Student: The target is a bacterial DUF4258 domain-containing protein: MDYRLTRHAIEGLGERSIPLQLVEMVLADPEQQFEEDGLMVYQSRFEGTQGKTYLLRVFVNTAVSPARVVTVYRTSKLNKYWR

The starting nanobody, numbered sequentially along its chain, is: QVQLQESGGGLVQAGGSLTLSCAVSGLTFSDYVMGWFRQAPGKEREFVAAILPGPSAAYYTDSVKGRFTISRDNAKNTVFLQMNSLKPEDTAVYYCAALRRGQYLGIYDASKYLYWGQGTQVTVSS

Backbone model:
Amino acid sequence: MDYRLTRHAIEGLGERSIPLQLVEMVLADPEQQFEEDGLMVYQSRFEGTQGKTYLLRVFVNTAVSPARVVTVYRTSKLNKYWR
Amino acid sequence: QVQLQESGGGLVQAGGSLTLSCAVSGLTFSDYVMGWFRQAPGKEREFVAAILPGPSAAYYTDSVKGRFTISRDNAKNTVFLQMNSLKPEDTAVYYCAALRRGQYLGIYDASKYLYWGQGTQVTVSS
Repeated sequence: MDYRLTRHAIEGLGERSIPLQLVEMVLADPEQQFEEDGLMVYQSRFEGTQGKTYLLRVFVNTAVSPARVVTVYRTSKLNKYWR
Repeated sequence: QVQLQESGGGLVQAGGSLTLSCAVSGLTFSDYVMGWFRQAPGKEREFVAAILPGPSAAYYTDSVKGRFTISRDNAKNTVFLQMNSLKPEDTAVYYCAALRRGQYLGIYDASKYLYWGQGTQVTVSS
């Protein structure tokens, strides 16, 4: 999928200390993908540096070309968001 | 038991090509990132290439970009490294390795890979 990050998404990566490479890998190989509120969500579990499991959630507007990554965040609340 | 077996190494003249193969057994292949590392005498193992289990995203060290291609055949549990335009600097023992899916922060880091093959020697003569 051809995509670009919005300024909001880029700023969020910095604020949340999320490596761009992690976002790229999740988009290339998502464990789950589904629509939520008009955006596609691509999400995968990953282990942090201390071995704790997180979910990276990547929100993409796929109605435009190239697709736009709007928001990215990680969460330890897997039960809430894992489909 | 998990087993990774490399093959396809050998002696080749500079500018030549080789294809390395790595047959994998004892694991669920689709759960693993597959990688190739190499080690020249007196040096640490260095990352060469890796391929994700899903839609074929591949990653390469800068010195092999455009010359090497990693691929995988999930039906045969096999990963390949096509090496073109070989240089004497590519001379090394090449290792196949497996990284658990989800360990993406460690894709370039040999210490994060769980399973390793025995290695296959590639020697490129001038």

Tutor: All the structures and outcomes here are computed predictions, plausible but untested by measurement.

Student: Round one gives the binder asparagine in place of Tyr59 in CDR2 and tryptophan in place of Tyr104 in CDR3. What happens?

Tutor: Predicted binding is reduced. Neither this variant nor the starting design docks convincingly, so contacts cannot tell us why. The start remains our template, the best design so far.

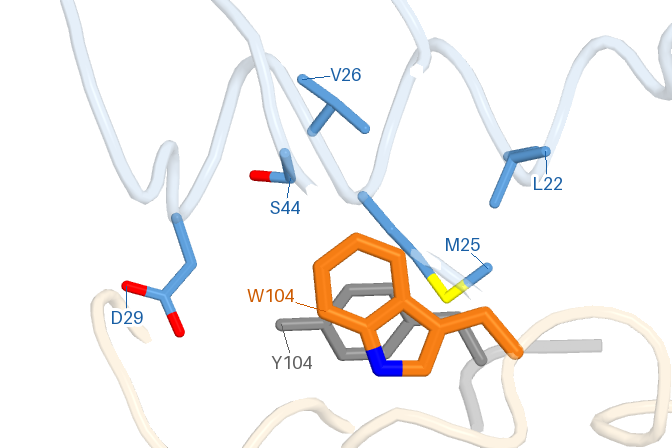
Tryptophan in place of Tyr104 near target Leu22, Met25 and Ser44, with the old side chain gray, the new one orange and target residues blue. These views use one predicted model apiece and draw its polar contacts as dashes; the discussion ignores those that don't recur across predictions.

Student: What about serine in place of Arg101 and asparagine in place of Tyr108, both in CDR3?

Tutor: The pair ranks lower. It removes a positive charge and an aromatic ring, but there is no dependable interface to interpret.

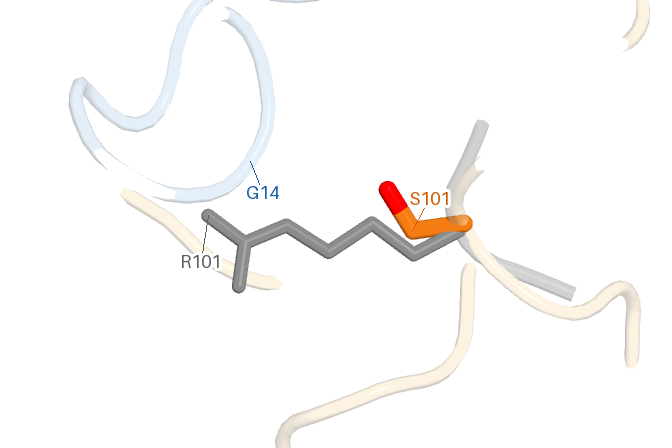
Serine in place of Arg101 near target Gly14, with the old binder laid onto the new pose.

Student: And alanine in place of Arg101, alone?

Tutor: That is a predicted loss. Placement stays uncertain, though the single mutation suggests that arginine offers something a methyl group cannot.

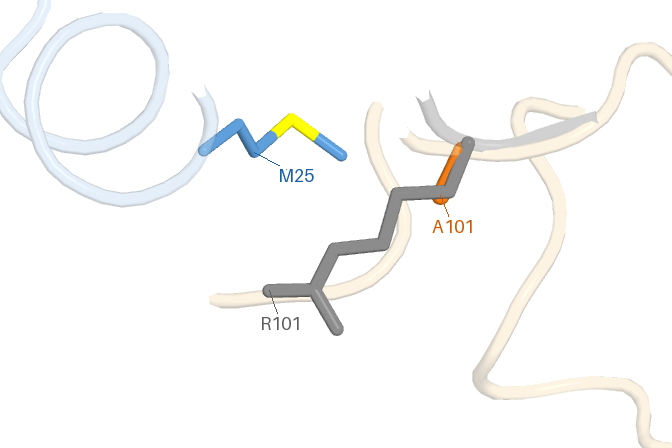
Alanine in place of Arg101 near target Met25, with the old binder overlaid on the new pose.

Student: Next comes leucine in place of Pro53 in CDR2, with aspartate in place of Arg101.

Tutor: Together they are predicted to diminish binding. With no reliable pose, I cannot separate the charge reversal from the loss of proline.

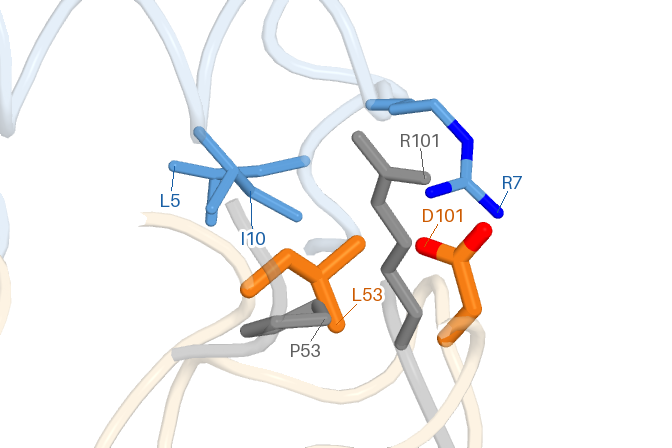
Leucine in place of Pro53 and aspartate in place of Arg101, with target Leu5, Arg7 and Ile10 and the old binder laid onto the new pose.

Student: How does asparagine in place of Tyr59 fare with phenylalanine in place of Tyr108?

Tutor: It ranks below the template. Position 59 loses its ring and 108 only its hydroxyl, but their partners, if any, are unresolved.

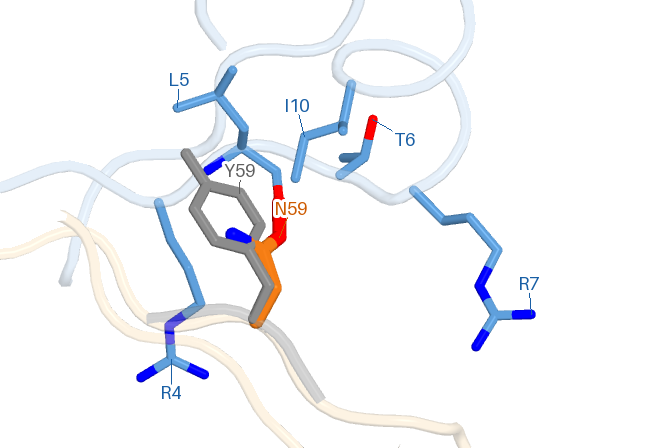
Asparagine in place of Tyr59 near target Arg4, Thr6 and Arg7, with the old binder overlaid on the new pose.

Student: What does asparagine in place of Arg101 do?

Tutor: It reduces predicted binding, still without a settled pose. A shorter, neutral polar group apparently cannot stand in for arginine.

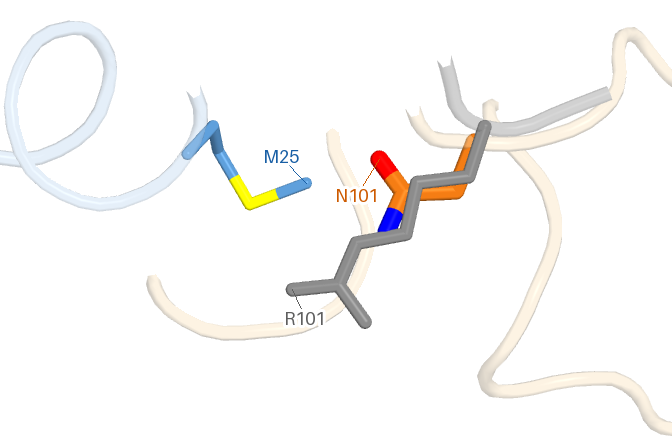
Asparagine in place of Arg101 near target Met25, with the old binder laid onto the new pose.

Student: And lysine in place of Arg101, with glycine in place of Ile107 in CDR3?

Tutor: Another predicted loss. Lysine keeps the charge while glycine removes a hydrophobic side chain, and the uncertain docking leaves either as a suspect.

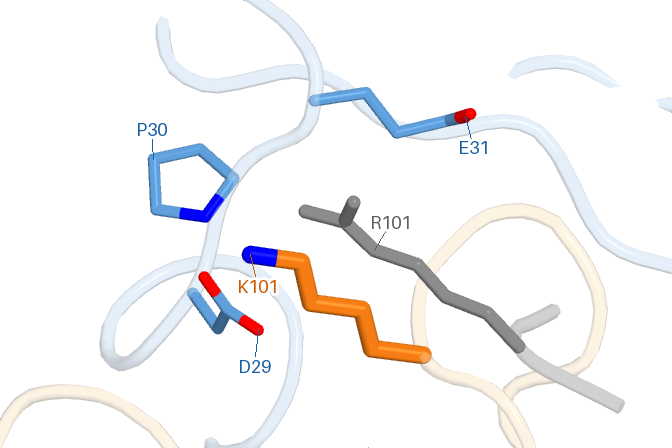
Lysine in place of Arg101 near target Asp29, Pro30 and Glu31.

Student: What about threonine in place of Pro53?

Tutor: Predicted binding is improved, and a credible pose appears. Thr53 hydrogen-bonds to Asp29, in a target loop, through both backbone and side chain. Proline has neither a backbone NH nor a hydroxyl to offer that carboxylate, which may explain the gain. This becomes the template.

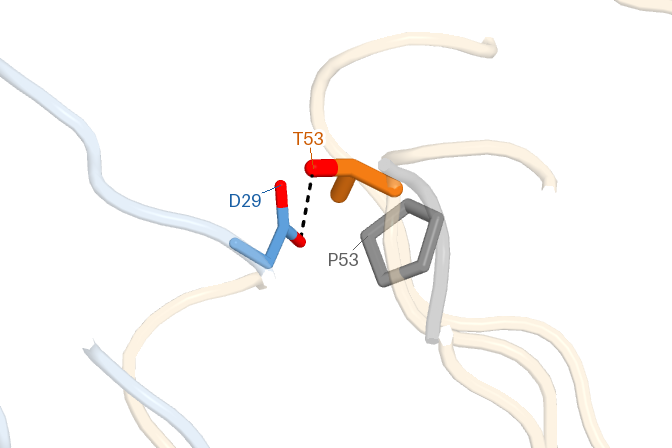
Threonine in place of Pro53 beside target Asp29.

Student: Now tryptophan in place of Tyr104 and phenylalanine in place of Leu105, in CDR3?

Tutor: That ranks far lower. In the template, Tyr104 lies against the target's helical Leu22, Met25 and Val26 and its strand residues Ser44 and Phe46, hydrogen-bonding to Ser44. Leu105 touches target Pro19 and Gln21. The variant has no trustworthy pose. Larger rings may crowd this surface, though neither mutation is isolated.

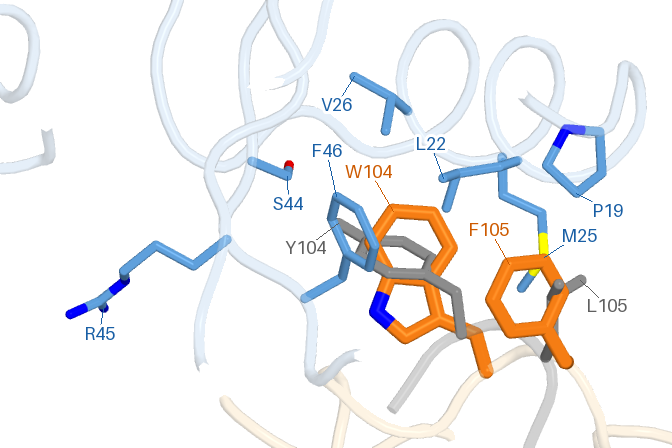
Tryptophan in place of Tyr104 and phenylalanine in place of Leu105, with target Pro19, Leu22, Met25 and Phe46.

Student: The next round combines arginine in place of Thr53, asparagine in place of Gly54 and leucine in place of Tyr104.

Tutor: The predicted gain is large. Arg53 trades threonine's hydrogen bonds for packing and a salt bridge with target Asp29. Where Gly54 made a backbone hydrogen bond to Asp29, Asn54 rests against it and bonds to the backbone of target Ala28. Leu104 keeps only Leu22 and Met25 of tyrosine's partners.

Nearby, the binder's Leu105 shifts from target Pro19 and Gln21 to Leu22 and Phe46, and Arg101 bonds to Asp29's backbone. Polar groups at the acidic loop and leucines on the hydrophobic patch make chemical sense, but no one mutation can take the credit. All three enter the template.

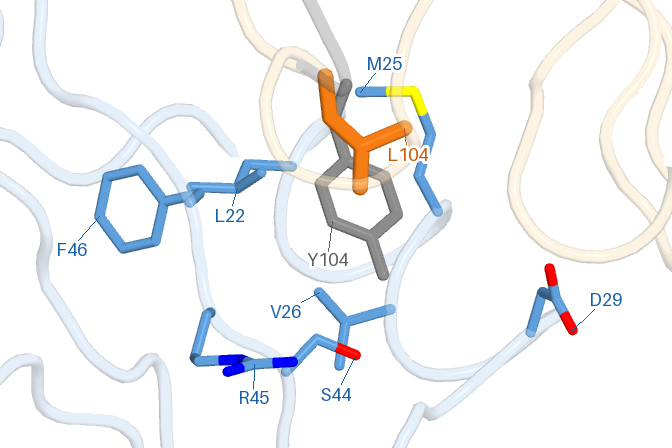
Leucine in place of Tyr104 among target Leu22, Met25, Val26 and Phe46.

Student: What follows from histidine in place of Leu104?

Tutor: A large predicted loss. Leucine's contacts with target Leu22 and Met25 give way to an unreliable pose. Perhaps a short polar ring covers those greasy side chains poorly while reaching no compensating partner.

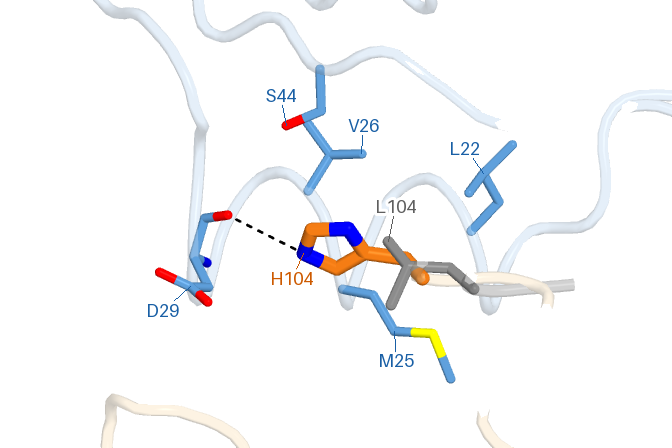
Histidine in place of Leu104 near target Leu22, Met25 and Ser44.

Student: And valine in place of Gly102, in CDR3?

Tutor: This is predicted to boost binding. Valine keeps glycine's backbone-to-backbone hydrogen bond with target Glu47 and adds packing on Arg45 and Glu47. Its branched side chain favors an extended backbone, which probably suits pairing with this strand. The binder's Arg100 gains a salt bridge to Glu47 as Gln103 lets go of it, and Arg53 adds a backbone bond to Asp29. Val102 joins the template.

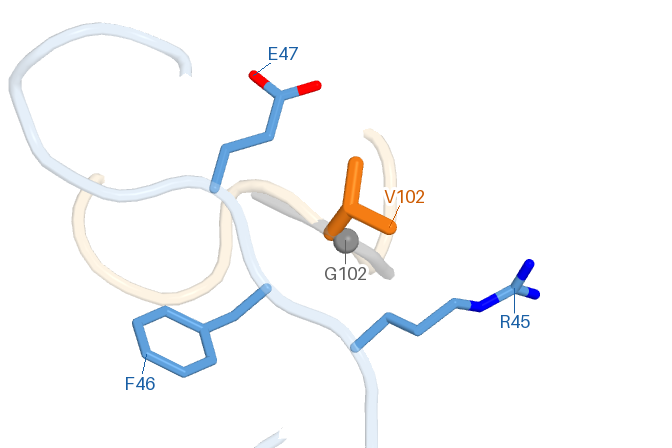
Valine in place of Gly102 beside target Arg45, Phe46 and Glu47.

Student: How about histidine in place of Arg53 with aspartate in place of Arg101?

Tutor: Predicted binding is greatly reduced, and the docking becomes uncertain. In the template, Arg53 forms a salt bridge with target Asp29, and Arg101 with Glu31. Histidine is mostly neutral, and aspartate would face like charges. Repulsion is a reasonable guess, but the two effects are entangled.

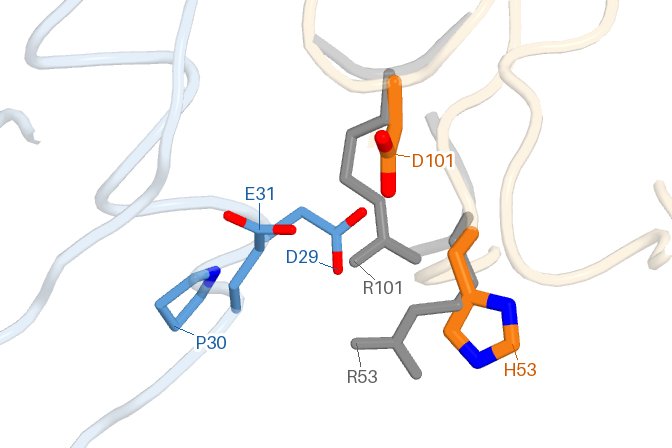
Histidine in place of Arg53 and aspartate in place of Arg101, near target Asp29, Pro30 and Glu31.

Student: What about arginine in place of Leu104?

Tutor: It ranks far below the template. Leucine sat on target Leu22 and Met25, whereas this variant finds no convincing placement. The added charge may be hard to accommodate in this version of the binder.

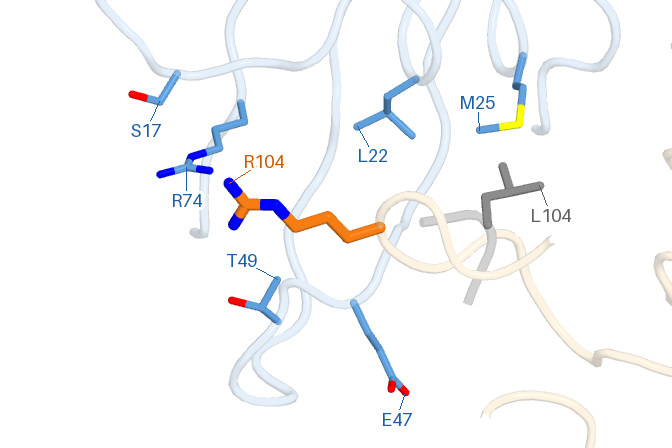
Arginine in place of Leu104, with target Leu22, Met25 and Glu47 and the variant laid onto the earlier design's pose.

Student: And threonine in place of Arg53 together with arginine in place of Leu104?

Tutor: That ranks higher than the template. Arg104 keeps leucine's packing on target Leu22 and Met25 and adds hydrogen bonds to Ser44 and the backbone of Arg45. Thr53 gives up the salt bridge and packing with Asp29 but retains the backbone bond.

Elsewhere, Asn54 gains a backbone bond to target Asp29, Arg101 bonds to Pro30's backbone, and Val102 reaches Phe46. Leu105 leaves Phe46, and Tyr108 leaves Gln21.

Only position 53 differs from the previous round, so Arg104's effect depends on it. Possibly two arginines crowd or repel each other near Asp29. Both mutations pass into the template.

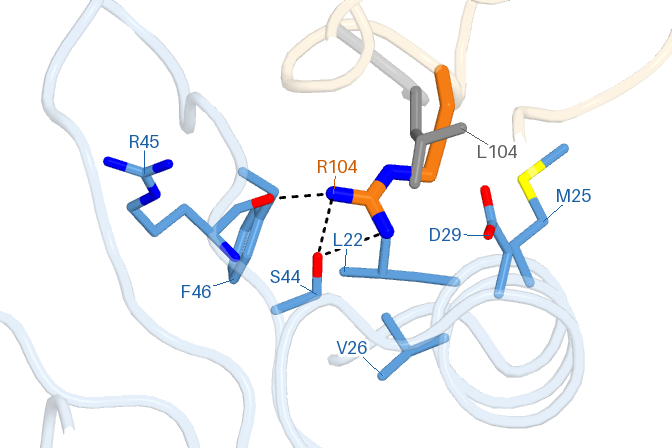
Arginine in place of Leu104 among target Leu22, Met25, Ser44 and Arg45.

Student: What does phenylalanine in place of Ile107 do?

Tutor: It is predicted to diminish binding sharply. Both side chains touch target Met25, but the binder's Arg104 now loses Leu22 and the Arg45 backbone, forming a salt bridge and backbone bond with Asp29 instead. The bulkier ring seems to displace it, and the new bonds apparently do not compensate.

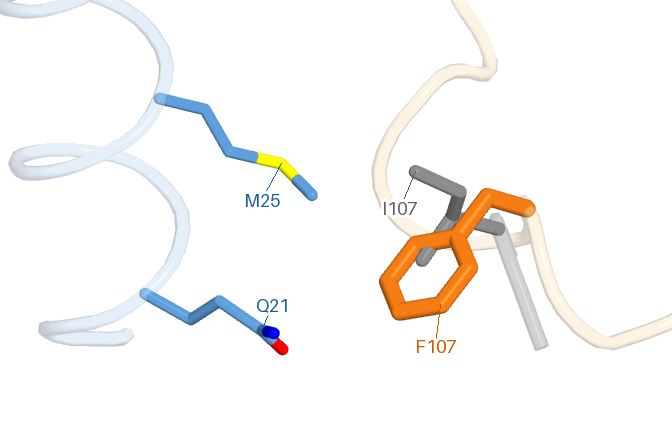
Phenylalanine in place of Ile107 near target Gln21 and Met25.

Student: Which design comes out best overall?

Tutor: The template from round fifteen, which ranks far above the start and has a confidently predicted interface. It carries Thr53, Asn54, Val102 and Arg104: QVQLQESGGGLVQAGGSLTLSCAVSGLTFSDYVMGWFRQAPGKEREFVAAILTNPSAAYYTDSVKGRFTISRDNAKNTVFLQMNSLKPEDTAVYYCAALRRVQRLGIYDASKYLYWGQGTQVTVSS

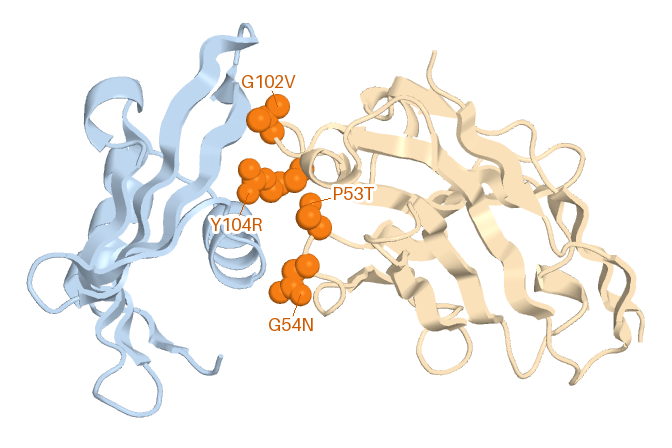
The final complex, with the target pale blue, the binder pale orange and side chains that differ from the start as orange spheres.

Student: So what does this target want from a binder?

Tutor: At the acidic stretch around Asp29, the predictions favor hydrogen-bond donors and positive charge. The binder's Thr53 and Asn54 offer backbone bonds, while Arg101 forms a salt bridge with Asp29 and rests on Glu31.

Along the target strand from Ser44 to Glu47, they favor compact, branched Val102 pairing with the backbone, flanked by Arg100 and Gln103 as polar partners for Glu47.

The target helix takes hydrophobic cover, from Leu52, Tyr59 and Ile107 on Met25 and from Leu105 on Gln21 and Leu22. Position 104 suits leucine alongside Arg53 or, better, arginine alongside Thr53, where it spans helix and strand.

The predictions argue against proline at 53, histidine at 104, phenylalanine at 107, larger rings at 104 and 105 together, and arginines at both 53 and 104. Every variant lacking Arg101 also ranks lower, though most of those comparisons have no reliable pose on either side.